The site on RelE, the toxin of a bacterial addiction module, posed a problem of mixed chemistry. Acidic and basic side chains lay beside hydrophobic ones across its helices and strands, so a nanobody had to cover the greasy parts without stranding charges away from water. The effects described here were all computed, as were the structures, and none was measured in an experiment.

Target sequence: MNHKADPPRRYRIHPSNRYERDIGKLKKSGANLQKLEWVIDALVAGKVLPDRYKDHELRGILKGIRECHIAPDWLLMYRKDNQKLILLLVRTGSHRDVLGIE

Starting nanobody: QVQLQESGGGLVQAGGSLRLSCTTSGRTSSIRVLSWFRQAPGEEREFVGAIRLSDGSTYYADSVKGRFTISRDNAKNTFYLQMNSLKTEDTAVYYCAAAIAALARYPEDYQYWGQGTQVTVSS

Predicted structure:
């Protein structure tokens, strides 16, 4: 009996240029990237994120982009293309940096 | 962006050894895996081996296990492929690559690539 789940969907990561800048800023500020990395691994594997991450689709002009909370003031914005199996990493960081909220 | 640059390729006799280097630069903060691939003429790019940056663990294709070793020098932003007991089948262009995923075995898993260095193993 095979106890492994069905073969998981595996998304290929496409980081945006802004995402890469965001990561650099976070690392400079001393952030521990392990939490973000765990979330990315779960998304690559096609897993549903636990409720504490408050994962949801954004509204309005950002419809189709999803947001989850890595930590209280740490967001990840991403999009999944289920046809091409692409995980686009859009932005990550504080509410202010990512959403422009003062 | 991330820039990768290979060096150390060349001509070597079967049974010999060669060490390849890959220098990384640029915005490397998101990189989690560094790897080597190779491509012989008319063939697809083949995974050779990788090092995971979080813990330094390495993993290799079966065809090179026991002969090839990956190591890293963080002070120089460089990682290496030590190739021992070389065979004519090892003749290829060798590429270094970098990924932001935890497990990266296929070329499409890698976001950043070097330009390649030729290794030729003569009998």
């Amino acid at each position: 009996m095979n106890h492994k789940a069905d073969p998981p969907r595996r998304y290929r990561i496409h980081p945006s240029n802004r995402y890469e800048r965001d990561i650099g800023k976070l690392k400079k500020s001393g952030a521990n990237l392990q939490k973000l990395e765990w979330v990315i691994d779960a998304l690559v594997a096609g897993k549903v994120l636990p409720d504490r991450y408050k994962d949801h689709e954004l509204r309005g002009i950002l419809k189709g982009i999803r947001e989850c909370h890595i930590a209280p003031d740490w967001l990840l914005m991403y999009r999944k293309d289920n046809q091409k199996l692409i995980l686009l990493l859009v932005r990550t960081g504080s509410h202010r940096d990512v959403l422009g909220i003062e | 962006q991330v820039q990768l640059q290979e060096s150390g390729g060349g001509l070597v006799q079967a049974g010999g050894s060669l060490r390849l280097s890959c220098t990384t630069s640029g915005r490397t903060s998101s990189i989690r895996v560094l790897s080597w691939f190779r491509q012989a003429p008319g063939e697809e790019r083949e995974f050779v081996g990788a090092i995971r940056l979080s813990d330094g663990s390495t993993y290799y294709a079966d065809s090179v296990k026991g002969r090839f070793t990956i190591s890293r020098d963080n002070a120089k932003n460089t990682f290496y492929l030590q190739m021992n007991s070389l065979k004519t089948e090892d003749t290829a262009v060798y590429y270094c690559a970098a990924a932001i995923a935890a497990l990266a075995r296929y070329p499409e898993d890698y976001q950043y690539w070097g330009q390649g260095t030729q290794v030729t193993v003569s009998s």

Residues are numbered sequentially along each chain, not by an antibody scheme. Each variant was compared with the baseline, the best design up to that point.

The likely effect of swapping the nanobody's Ser29 to Ala, in CDR1, was stronger predicted binding. Both side chains rested against the target's Ile23 and Lys27. Serine made no hydrogen bond to the target, so shedding its hydroxyl may have suited the hydrocarbon parts of these neighbours. Ala29 entered the baseline.

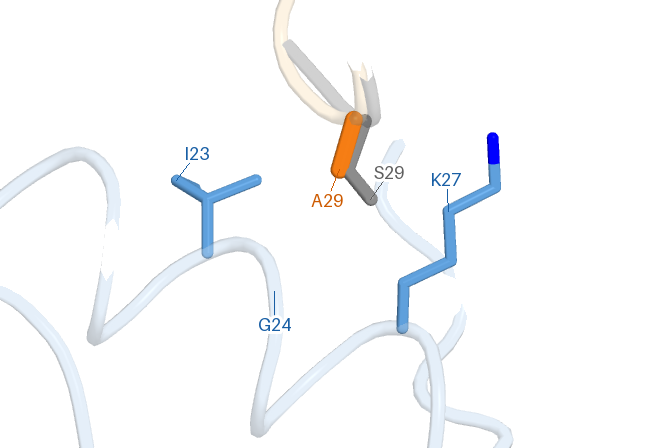
Ser29 to Ala, with the old side chain in gray, the new one in orange, and target Ile23, Gly24 and Lys27 in blue. Throughout, dashed lines are the polar contacts of just the one model drawn; a bond that most other predictions lack is treated as absent in the text.

Arg27 to Asn, also in CDR1, was predicted to weaken binding. Arginine had lain against the target's Glu20 and Arg21, despite sharing the latter's positive charge. Asparagine instead hydrogen-bonded to the backbone of Glu20, and the nanobody's Ala29 lost touch with target Ile23. The long side chain's packing was probably worth more than relief from repulsion, and Arg27 stayed.

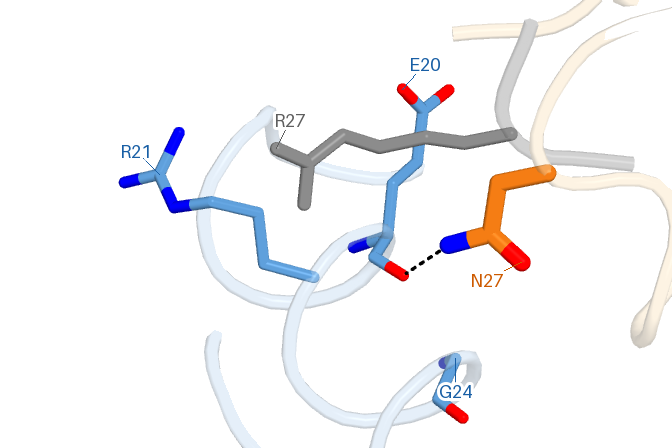
Arg27 to Asn, beside target Glu20, Arg21 and Gly24.

With Tyr106 swapped to Arg in CDR3, modelled binding was greatly enhanced. Tyrosine had made no consistent contact with the target, whereas arginine settled against target Arg10. Arginines can stack their flat guanidinium groups despite their like charges, which may have helped, though this contact hardly explained so large a gain. Arg106 was carried forward.

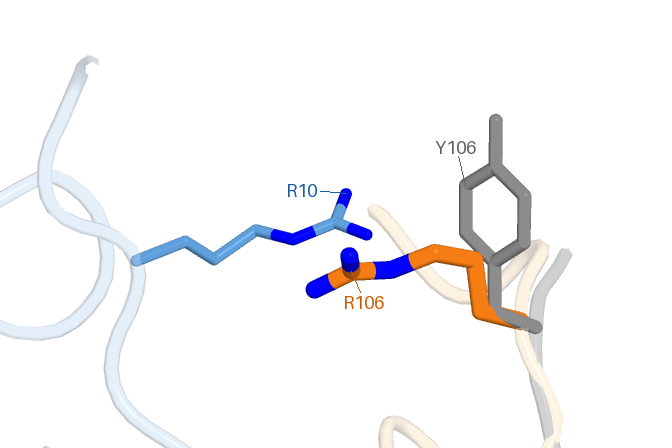
Tyr106 to Arg, beside target Arg10.

Honestly, Ile100 to Tyr in CDR3 looked like a step backward in the predictions. Tyrosine touched the target's Ile13 and Pro15, as isoleucine had, but the nanobody shifted. Its Arg27 left target Arg21 for hydrogen bonds to Asn17 and the backbone of Pro15 and Ser16, and its Ala29 lost target Ile23. The ring was perhaps too bulky for the original fit, so Ile100 remained.

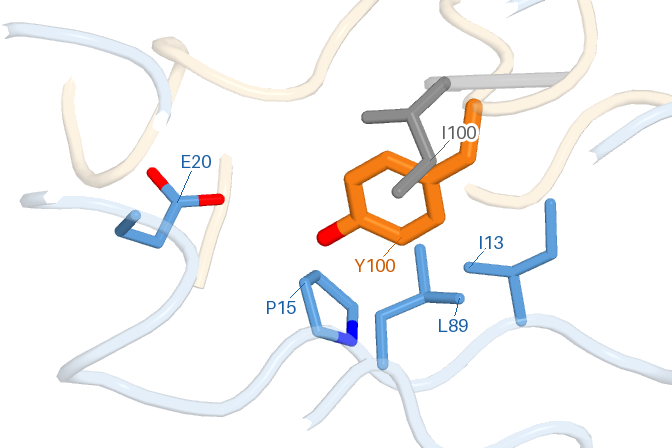
Ile100 to Tyr, among target Ile13, Pro15, Glu20 and Leu89.

The predicted effect of Ala29 to Tyr was weaker binding. The nanobody's new ring kept contact with the target's Lys27 and reached Gly24 and Lys28, but gave up Ile23. A small side chain seemed better able to sit against that hydrophobic residue, and the baseline kept alanine.

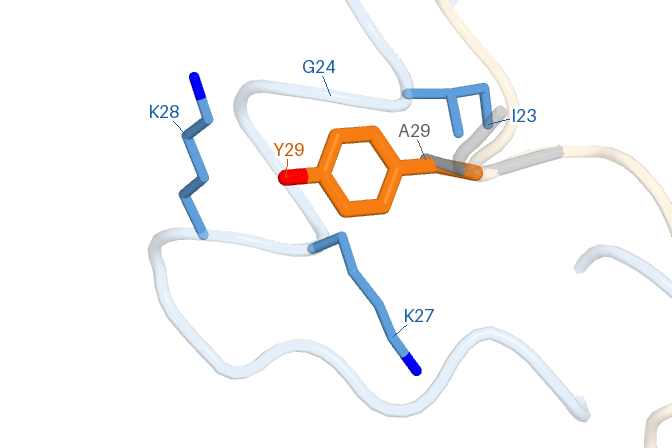
Ala29 to Tyr, near target Ile23, Gly24, Lys27 and Lys28.

Ala29 to Ser together with Ile100 to Val sharply weakened predicted binding. On the target, serine kept Ile23 but lost Lys27, while the shorter valine kept Ile13 but lost Pro15. Thinner packing in both CDR1 and CDR3 was a plausible cause, although valine's own share could not be separated. Neither swap was kept.

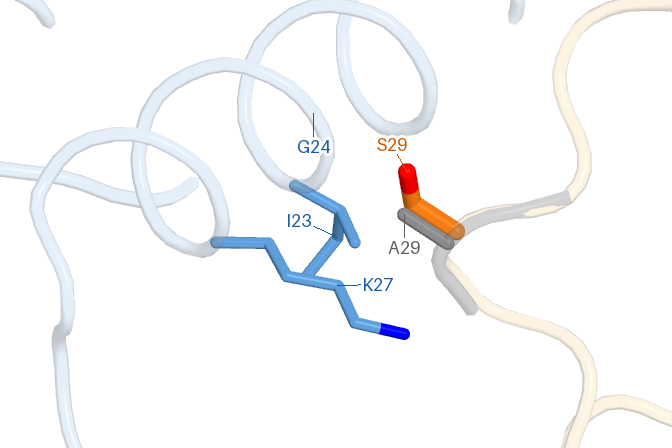
Ala29 to Ser, near target Ile23, Gly24 and Lys27.

With Arg32 swapped to Leu in CDR1, computed binding was greatly diminished. Arginine had formed salt bridges with the target's Glu37 and Asp41, whereas leucine only grazed Glu37. The nanobody moved, gaining a salt bridge from its Arg52 to target Glu37 and a hydrogen bond from its Ala29 backbone to target Lys27, while its Arg27 and Ser30 both lost target Glu20. The branched, greasy side chain may have fitted this acidic surface poorly and displaced the loop. The variant was dropped.

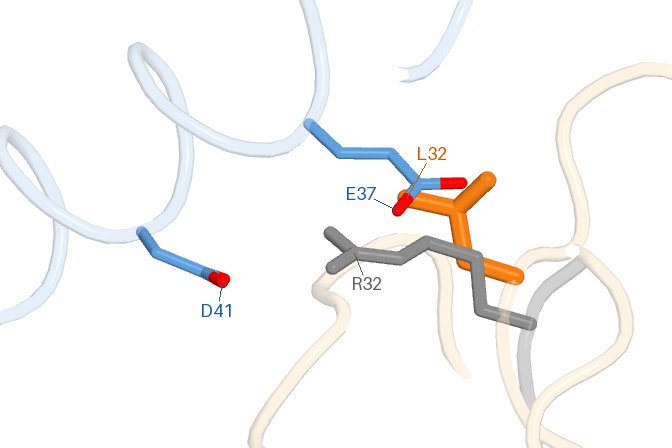
Arg32 to Leu, beside target Glu37 and Asp41.

Frankly, Ala102 to His in CDR3 looked like a long step backward for predicted binding. Alanine had only brushed the target's Asp41. Histidine pressed against and hydrogen-bonded to target Glu37, and its backbone bonded to Asp41. However, the nanobody's Arg32 lost its salt bridge to Asp41 and came against target Leu33, suggesting that histidine crowded an occupied patch. Ala102 stayed.

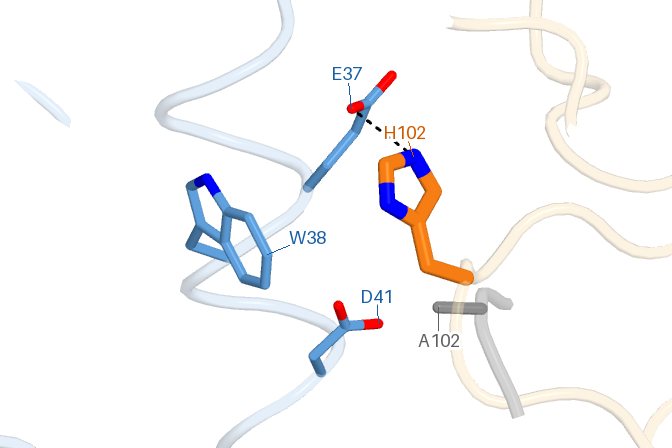
Ala102 to His, near target Glu37, Trp38 and Asp41.

The likely effect of Arg106 to Pro with Asp109 to Leu, both in CDR3, was much weaker predicted binding. Both original residues had engaged the target's Arg10, arginine by packing and aspartate by a salt bridge. The variant could not be placed reliably, so its contacts were unknown. Losing the acid or constraining the loop with proline could each have hurt, and the baseline stood.

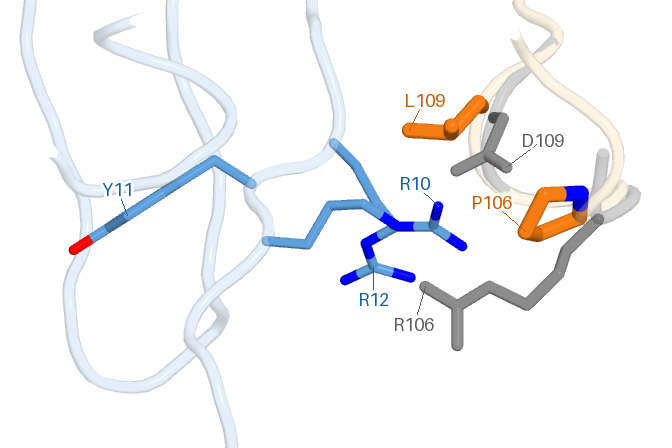
Arg106 to Pro and Asp109 to Leu, laid onto the earlier design's pose beside target Arg10, Tyr11 and Arg12.

Arg32 to Gly combined with Ile100 to Trp severely weakened modelled binding. The old side chains had met the target's Glu37 and Asp41 and its Ile13 and Pro15, respectively, but no trustworthy arrangement emerged for their replacements. Glycine might have loosened CDR1, or tryptophan might have overfilled its space. Both were discarded.

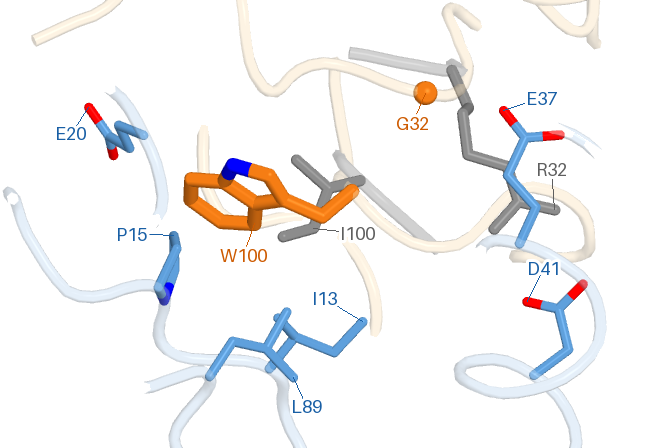
Ile100 to Trp and Arg32 to Gly, with target Ile13, Pro15, Glu37 and Asp41.

With Arg32 swapped to Ala and Asp109 to Glu, predicted binding was enhanced. Alanine gave up arginine's salt bridges but still touched the target's Glu37. In CDR2, Arg52 now paired with that acid, and Ser54 packed against and hydrogen-bonded to target Gln34. Glutamate kept the salt bridge to target Arg10 and added packing there, while the nanobody's Gln111 lost its packing on target Ile13 and Pro15. Alanine may have let CDR2 approach without the disruption seen with leucine, though this variant alone could not assign the credit. Both swaps joined the baseline.

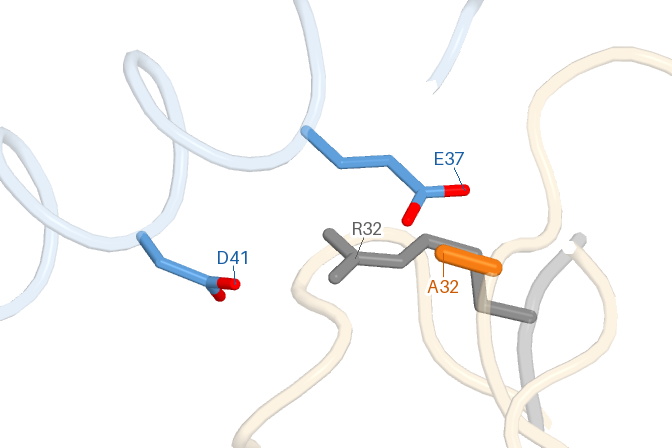
Arg32 to Ala, beside target Glu37 and Asp41.

Ala32 to Arg with Glu108 to Asp honestly looked like a setback in the model. Arginine regained its salt bridge to the target's Asp41, and the nanobody's Gln111 recovered its packing, but CDR2 lost its links to target Glu37 and Gln34. Either acid at CDR3 position 108 lay against target Arg12. The CDR2 contacts thus seemed more valuable than those restored, and neither swap was adopted.

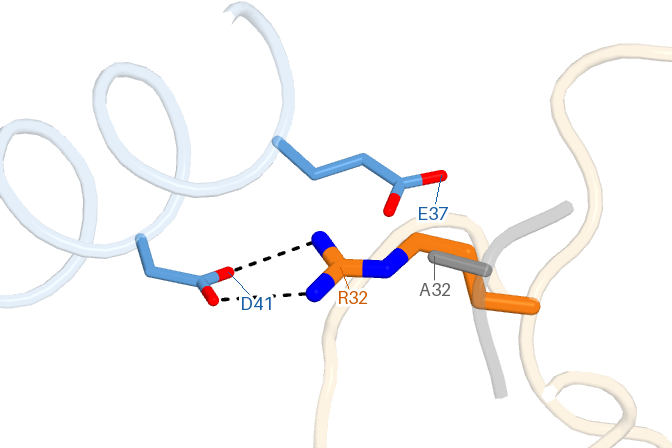
Ala32 to Arg, beside target Glu37 and Asp41.

The predicted effect of Ser30 to Val with Glu109 to Asp was neither stronger nor weaker binding. In CDR1, valine traded serine's hydrogen bond to the target's Glu20 for packing against Tyr19, Glu20 and Ile23, while aspartate still paired with target Arg10. Glu20 found new partners in the nanobody's Arg27 and the backbone of its Gln1, which may have evened the exchange. The baseline was retained.

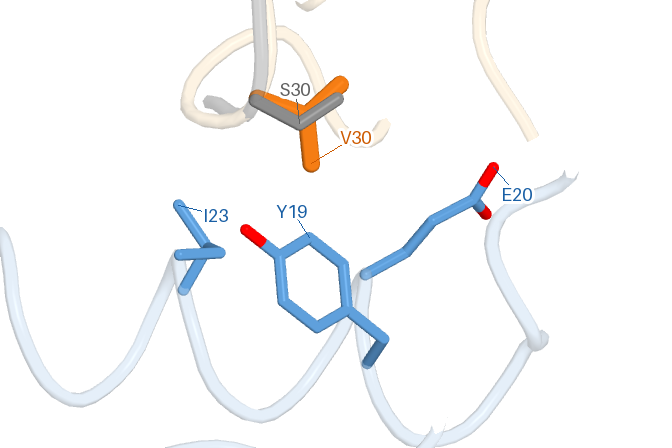
Ser30 to Val, near target Tyr19, Glu20 and Ile23.

Glu108 to Asp alone left computed binding essentially unchanged. The shorter acid scarcely reached the target's Arg12, while the nanobody's Asp55 gained a hydrogen bond to target Gln34 and its Ala102 met target Glu37. The swap was not kept, but its neutrality pointed to Arg32 as the cause of the loss when the two were combined.

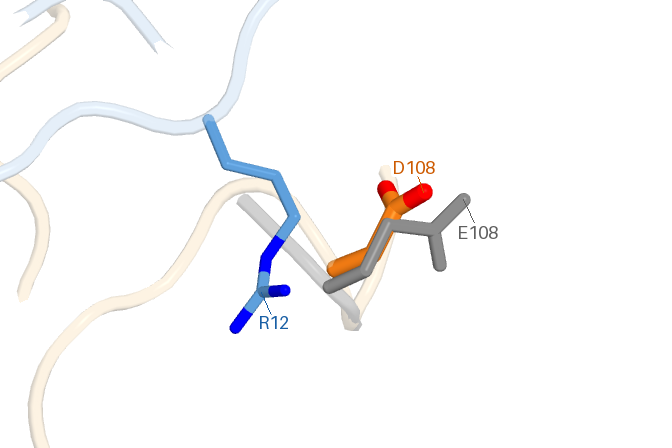
Glu108 to Asp, beside target Arg12.

With both Glu108 and Glu109 swapped to Asp, predicted binding was preserved. Position 108 still lay against the target's Arg12, and position 109 kept its packing and salt bridge with target Arg10. The nanobody's Ile100 also reached target Ile40, and its Leu103 backbone bonded to Arg10. Acid length seemed to matter little, suggesting that Ala32 had supplied most of the gain it shared with Glu109. The glutamates stayed.

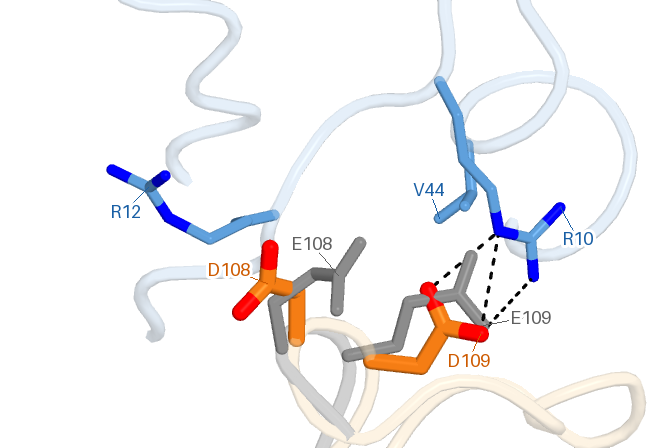
Glu109 to Asp and Glu108 to Asp, near target Arg10, Arg12 and Val44.

In truth, Arg52 to Lys with Gln111 to Trp looked like a large step backward for modelled binding. In CDR3, tryptophan kept glutamine's hydrogen bond to the target's Ile13 backbone and spread over Arg12, Ile13 and His14, while CDR1 gained contacts with target Tyr19, Glu20 and Lys27. Lysine, however, lost the salt bridge to target Glu37, the nanobody's Ala32 left that residue too, and its Ser54 lost target Gln34. Disengaging CDR2 probably outweighed the gains, though neither swap was tested alone. Both were rejected.

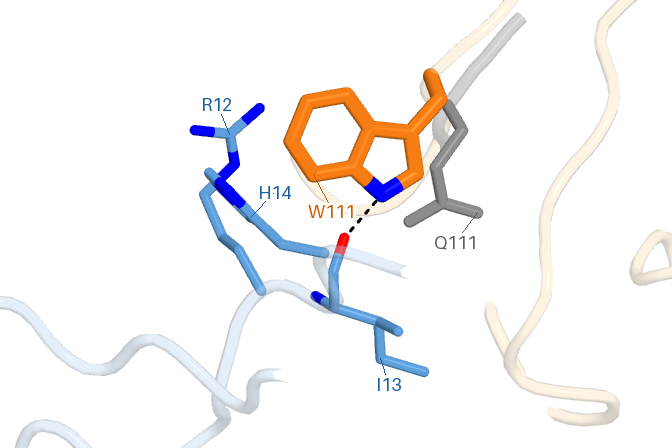
Gln111 to Trp, beside target Arg12, Ile13 and His14.

The best design carried Ser29 to Ala, Arg32 to Ala, Tyr106 to Arg and Asp109 to Glu. It was predicted to bind far better than the starting nanobody, through a confidently modelled interface.

Final nanobody: QVQLQESGGGLVQAGGSLRLSCTTSGRTASIAVLSWFRQAPGEEREFVGAIRLSDGSTYYADSVKGRFTISRDNAKNTFYLQMNSLKTEDTAVYYCAAAIAALARRPEEYQYWGQGTQVTVSS

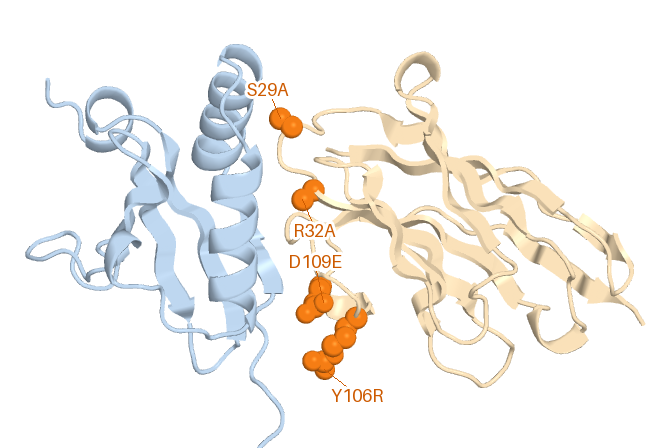
The whole final complex, with the target in pale blue, the nanobody in pale orange and the side chains that differ from the start as orange spheres.

Against this target's helices, the predictions favored small nanobody side chains: Ala29 on target Ile23 and Lys27, and Ala32 and Ala102 by target Glu37 and Asp41, with CDR2's Arg52 supplying the salt bridge and Ser54 reaching target Gln34. They also favored the long Arg27 across target Glu20 and Arg21. In CDR3, they preferred a medium-sized hydrophobic Ile100 on target Ile13 and Pro15, and Arg106 with an acid at position 109 around target Arg10. Either acid served at positions 108 and 109. The swaps to avoid were aromatic rings at positions 29, 100 and 102, leucine at 32, and those that bought new contacts at the expense of CDR2's hold on the target.